Design review of a nanobody against a bacterial copper chaperone

The nanobody covers a patch of the copper chaperone formed by two helices and their adjoining loops. Alanines, valines and prolines make up much of this surface, alongside two acidic residues and an arginine.

Target sequence: MEQIKMRINGMHCGKCVSSVETVLKAMPGVEVEKVEQGEAVIRRDPQAAPDEVIRDALAARGFDLVRSGG

Starting nanobody: QVQLVESGGGLVQAGGSLRLSCAASGYTSSIFWTGWYRQAPGKERELVAGIYSRSGRKYYADSVKGRFTISRDNAKNTVYLQMNSLKPEDTAVYYCAALDITADPKSYWGQGTQVTVSS

Predicted structure:
């Protein structure tokens, strides 16, 4: 697993933060370290949870993954 | 809102093959991920293989790579796990699970199907 830091648009309130956290925790191969307004830090298996899949999961909930990386 | 029914388990000799099926019904358009998990007696449930609905991207645990193949038939709302070159270590209850990530992300689980591999 590797740690990545993400910038996420659309995460404006506590309920939005909880929604992002819940989606990320539900994904196989993802461990959530921190979620706060506009930002998430996770550890992930890049084969199980590549950036494309994480972006698609967030987009399905109305959140836009702007940037990701270590 | 989503029901999952597994089938295809059974008793097989080492080196043999089985194909598991996971048929989904209900509000299946919201399914984001479908995966196969297994749990052997005295062990924790582990993810074996999975498939993402939109991209079709597949995942396999290292212990099954090259032996197991996951596939999906969209017309039948069914996900298959083809298990080849089976080993006694593959003996477990196999569960199908689907992840719905709409308003309240939720996992749906089947009841499980027993796979027993004898030497």
């Amino acid at each position: 697993m590797e740690q990545i830091k993400m910038r996420i648009n659309g995460m404006h309130c506590g309920k939005c933060v909880s929604s992002v956290e819940t989606v990320l925790k539900a994904m196989p191969g993802v461990e959530v370290e921190k979620v706060e307004q506009g930002e998430a830090v996770i550890r992930r298996d890049p084969q199980a949870a590549p950036d494309e899949v994480i972006r698609d999961a967030l987009a399905a909930r109305g959140f836009d993954l702007v940037r990701s990386g270590g | 809102q989503v029901q999952l029914v597994e089938s295809g388990g059974g008793l097989v000799q080492a080196g043999g093959s089985l194909r598991l099926s996971c048929a989904a019904s209900g509000y299946t358009s919201s399914i984001f991920w479908t995966g196969w998990y297994r749990q052997a007696p005295g062990k924790e449930r582990e993810l074996v293989a999975g498939i993402y609905s939109r991209s079709g991207r597949k995942y396999y645990a290292d212990s099954v790579k090259g032996r197991f193949t996951i596939s999906r038939d969209n017309a039948k709302n069914t996900v298959y796990l083809q298990m080849n070159s089976l080993k006694p270590e593959d003996t477990a209850v196999y569960y199908c699970a689907a992840l719905d990530i709409t308003a309240d992300p939720k996992s749906y689980w089947g009841q499980g199907t027993q796979v027993t591999v004898s030497s």

Numbering is sequential along each chain, and residues belong to the nanobody unless marked as the target's. At the start, CDR1 meets target P28, V53, D56 and A57, CDR2 lies along target Q47 to V53, and CDR3 reaches both helices. All structures and effects on binding are computed, not measured.

1. Predicted binding strength for the R54K and I101V variant seems lower than for the starting design. K54 loses a marginal contact with target D56, while V101 trades target A60 for target V23. Y52 also loses its hydrogen bond to the target A48 backbone. Either substitution could be responsible.

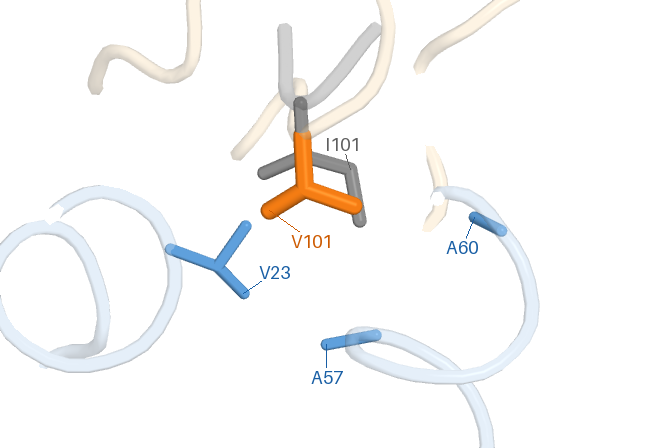
I101V beside target V23, A57 and A60, with the old side chain gray, the new one orange and the target residues blue. Dashes in these pictures mark polar contacts in a single prediction; a bond that most other predictions lack is treated as absent in the text.

2. When T28V and A103G are introduced, predicted binding improves, and both are carried forward. Position 28 makes no lasting contact in either form, and G103 keeps the backbone hydrogen bond to target R61. I101 now reaches target V23, perhaps because glycine lets CDR3 settle differently, though its effect is not isolated.

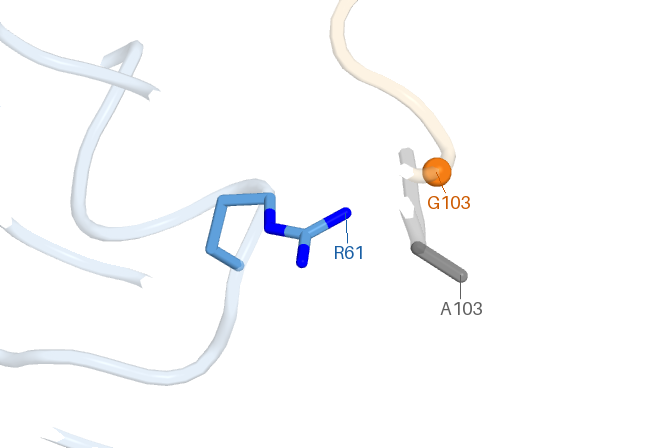
A103G next to target R61.

3. Y52W with Y59M: a far worse binder in the prediction. W52 keeps the tyrosine's contacts and adds target M27 and P28, but M59 gives up target Q47 and I101 leaves target V23. The larger ring may disturb the fit despite touching more of the target.

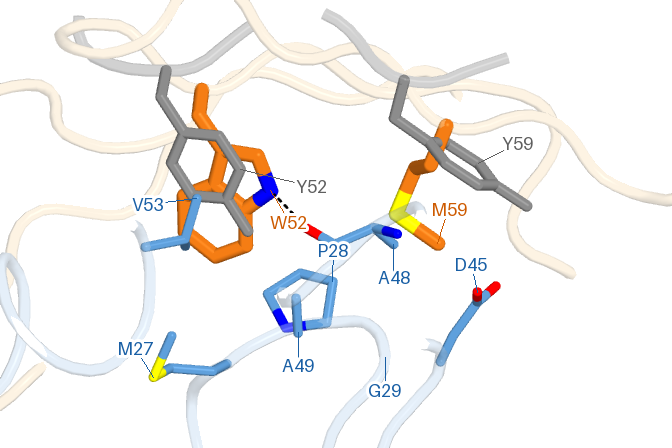
Y52W and Y59M among target M27, P28, A48 and V53.

4. The expected consequence of W33Y and S55R is roughly preserved binding, and the running best stands. Y33 rests on target P28 as tryptophan does. Where serine only grazes the acidic patch, R55 lies against target E52 and forms a salt bridge with target D56, yet the pair brings no clear gain.

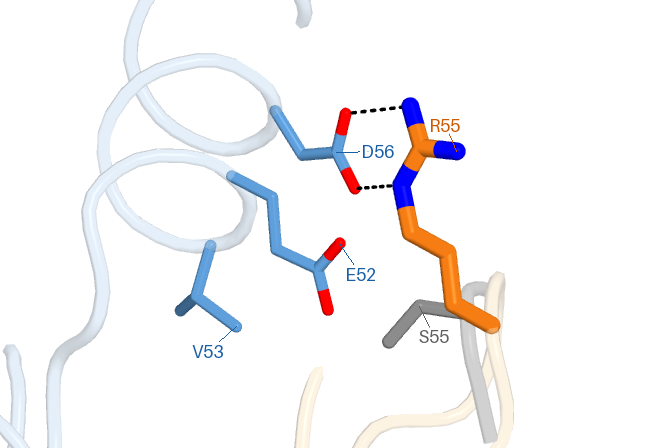
S55R beside target E52, V53 and D56.

5. Computed binding strength for the R54K and D104F variant seems higher than for the running best, so both are kept. K54 retains the salt bridge that arginine makes with target D56 in the running best and adds packing there. Position 104 exchanges a glancing contact with target R61 for a ring against target T22. Since R54K also appears in the losing first trial, F104 is a plausible but unproven source of the gain.

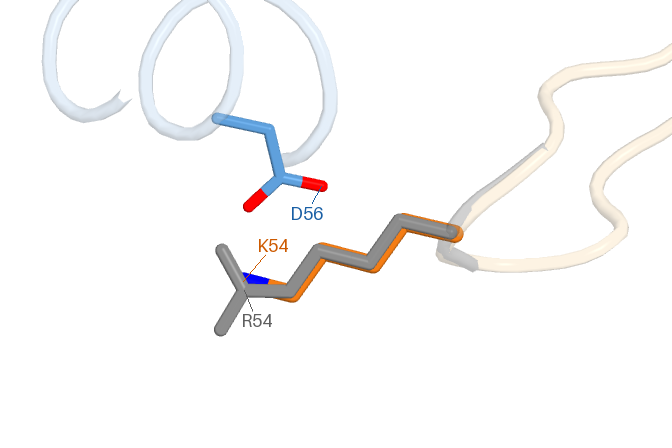
R54K next to target D56.

6. When W33S and R57N enter the running best, predicted binding declines sharply. Serine appears too small to cover target P28. N57 forms a hydrogen bond to the target Q47 backbone but surrenders the packing against target P50 and the salt bridge with target E52. Both losses may matter.

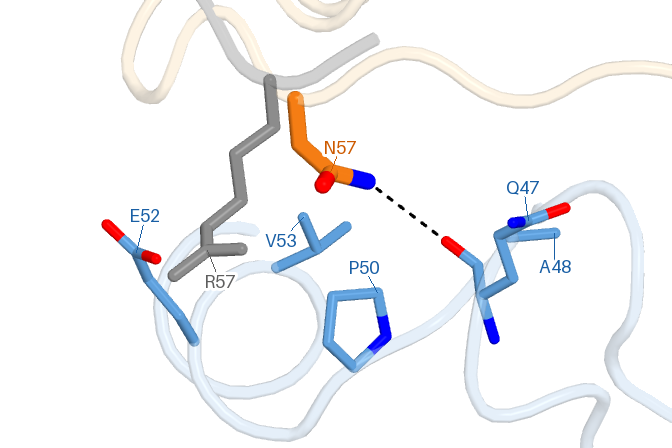
R57N near target Q47, P50 and E52.

7. T102Y with P105L: a much worse binder, as modelled. Y102 finds target A60, and L105 exchanges target A26 for target R61. Meanwhile I101 loses target V23 and A60, and F104 leaves target T22. Added bulk or the loss of proline's rigidity probably reshapes CDR3.

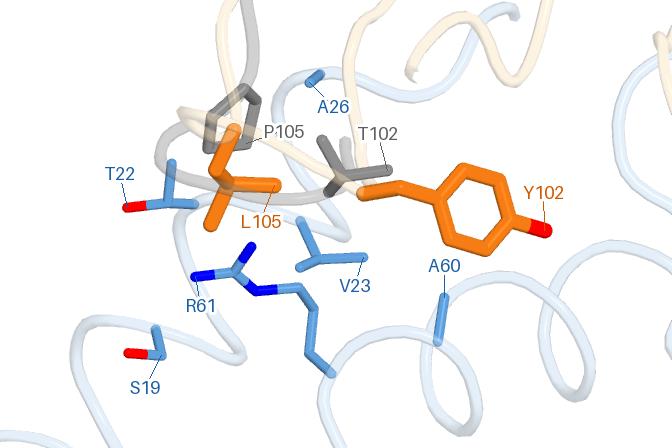
T102Y and P105L with target T22, V23, A26, A60 and R61.

8. The predicted consequence of S30A and W33F is strengthened binding, and both join the running best. Position 30 has no stable contact before or after, while F33 still covers target P28. S55 gains packing against target E52, and R57 against target V53, suggesting that the smaller ring may let CDR2 sit closer.

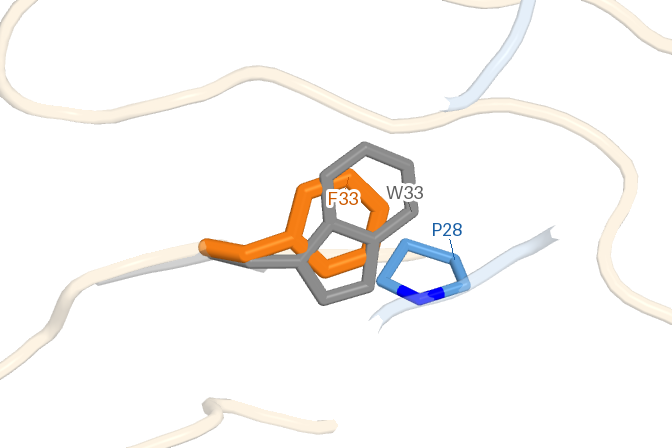
W33F beside target P28.

9. Modelled binding strength for the F33L and R57Y variant seems about level with the running best, which is retained. Leucine still covers target P28, so an aromatic ring appears optional there. Y57 loses the salt bridge with target E52 but keeps target P50 and V53. Its new packing and hydrogen bond at target Q47 may compensate.

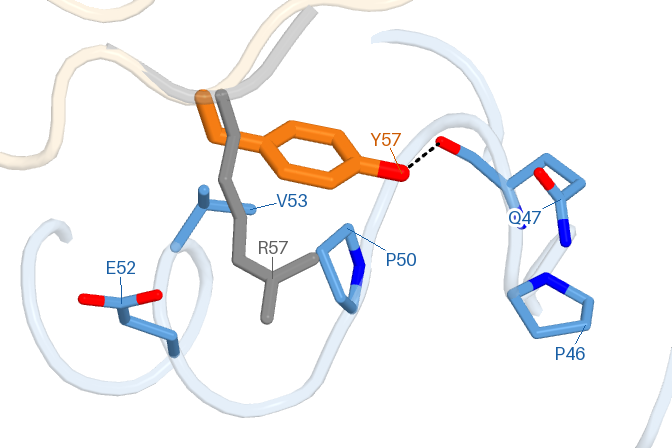
R57Y among target Q47, P50, E52 and V53.

10. When Y52W and T102I are introduced, computed binding declines steeply. W52 touches target A48 and V53 without the hydrogen bond to the former, and I102 loses the backbone hydrogen bond to target R61. I101 also leaves target A60. Tryptophan at 52 now features in two large losses, though never alone.

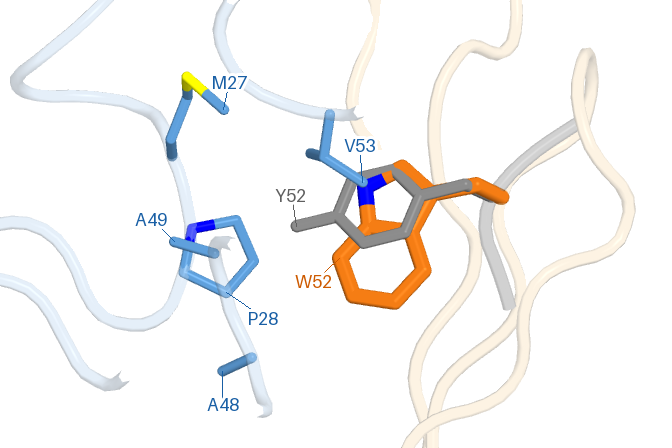
Y52W near target P28, A48 and V53.

11. I101N with G103Q: a far worse predicted binder. N101 makes a backbone hydrogen bond to target R61 but abandons target V23, A57 and A60, a nonpolar patch that offers an amide little. Q103 loses its own bond to target R61. The nanobody shifts, taking F33 off target P28 and Y52 off target A48 and V53.

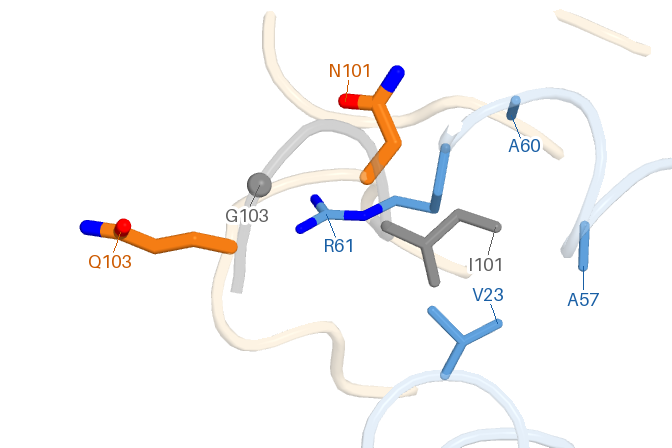
I101N and G103Q with target V23, A57, A60 and R61.

12. The computed consequence of F33I and Y52L is greatly weakened binding. The variant cannot be placed reliably, so its contacts are unknown. Leucine lacks the hydroxyl with which Y52 presumably bonds to target A48, and isoleucine may fit target P28 less well than phenylalanine does.

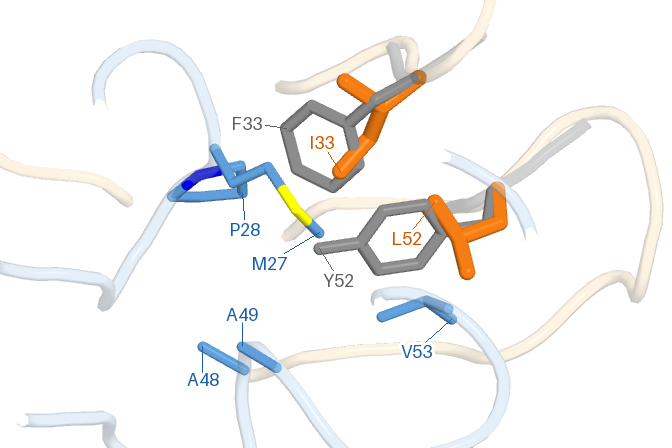
F33I and Y52L laid onto the earlier design's pose, near target P28, A48 and V53.

13. Predicted binding strength for the R57P and G103F variant seems far lower than for the running best. F103 keeps the backbone bond to target R61, but P57 retains only target P50. The salt bridges to target E52 and D56 both disappear, the latter from K54, suggesting that proline may distort CDR2.

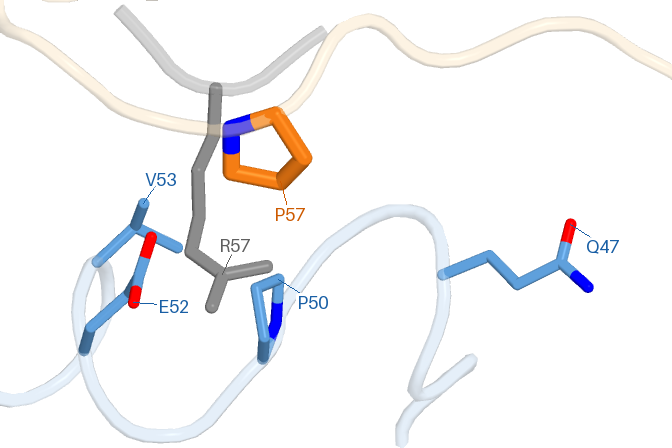
R57P beside target P50, E52 and V53.

14. When Y52M and S55A are introduced, modelled binding declines greatly. M52 lies against target D56 and A57 instead of target A48 and V53, and A55 loses hold of target E52. The nanobody adopts a different orientation, consistent with Y52 helping to position it.

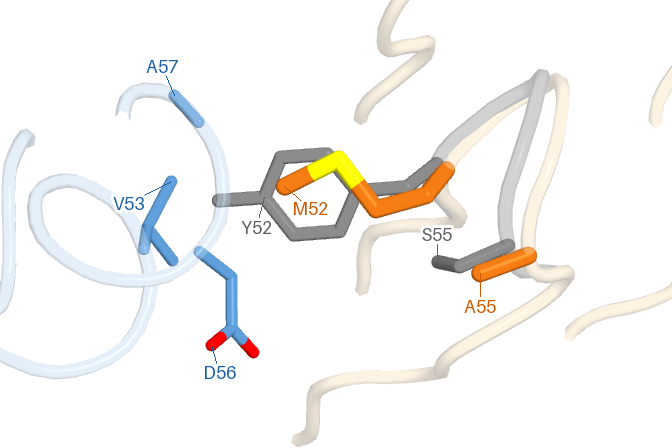
Y52M and S55A near target V53, D56 and A57, with the old binder laid onto the new pose.

15. S55L with I101E: a far worse binder by prediction. No trustworthy arrangement of the complex emerges. Judging from the old contacts, glutamate would bring a charge against nonpolar target V23, A57 and A60, while leucine would put a greasy side chain beside target E52.

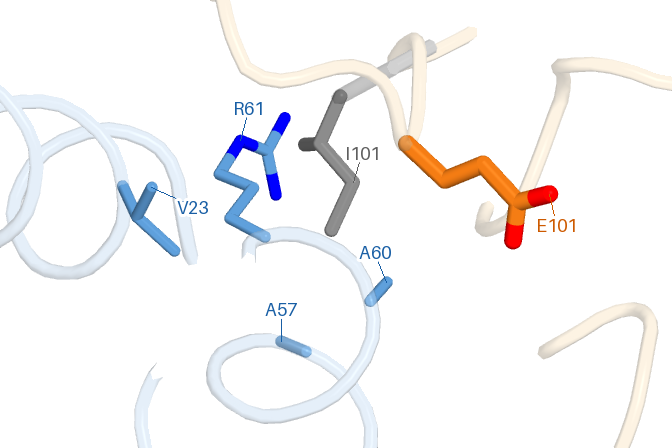
I101E with target V23, A57, A60 and R61.

16. The expected consequence of Y59I and L99D is severely weakened binding. The complex is too uncertain for new contacts to be read. The substitutions remove the ring lying on target Q47 and A48 and put a charge where leucine meets target A26, and either could be costly.

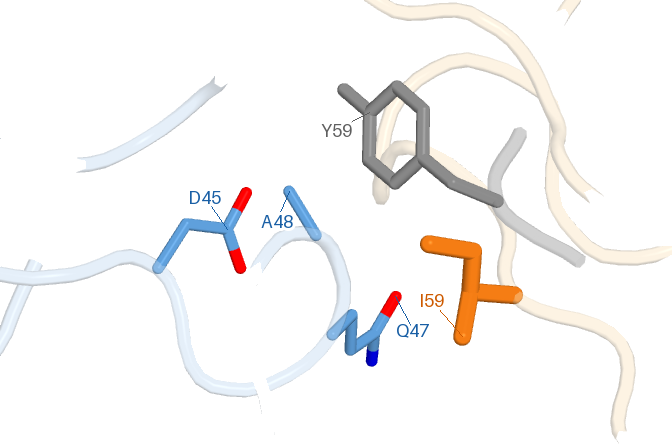
Y59I near target D45, Q47 and A48.

The best design overall comes from trial 8 and carries T28V, S30A, W33F, R54K, A103G and D104F. It is predicted to bind far better than the starting nanobody, and its interface is modelled with confidence.

Final nanobody: QVQLVESGGGLVQAGGSLRLSCAASGYVSAIFFTGWYRQAPGKERELVAGIYSKSGRKYYADSVKGRFTISRDNAKNTVYLQMNSLKPEDTAVYYCAALDITGFPKSYWGQGTQVTVSS

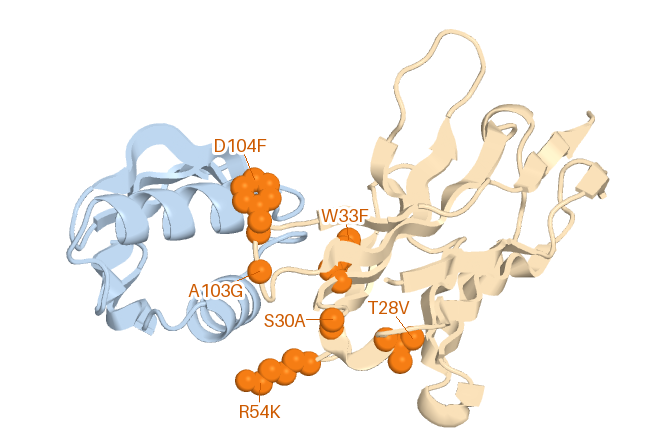
The whole final complex, with the target pale blue, the binder pale orange and the side chains that differ from the start as orange spheres.

The predictions favor nonpolar coverage of the target's helices, with the caveat that every substitution is tested in a pair. In CDR3, that means I101 against target V23, A57 and A60, L99 against target A26, and F104 and P105 around target T22, while the backbone at T102 and G103 bonds to target R61. In CDR1, F32 covers target D56 and A57, and position 33 suits a hydrophobic side chain such as phenylalanine or leucine over target P28.

In CDR2, the predictions favor tyrosine at 52 for its hydrogen bond to target A48, tyrosine at 59 over target Q47 and A48, and a positive charge at 54 facing target D56. Position 57 suits a long side chain, arginine or tyrosine, that spans target P50 and V53. They argue against replacing Y52, placing polar or charged residues at 99 or 101, shrinking 33 to serine, shortening 57, and exchanging T102, G103 or P105 for bulkier residues.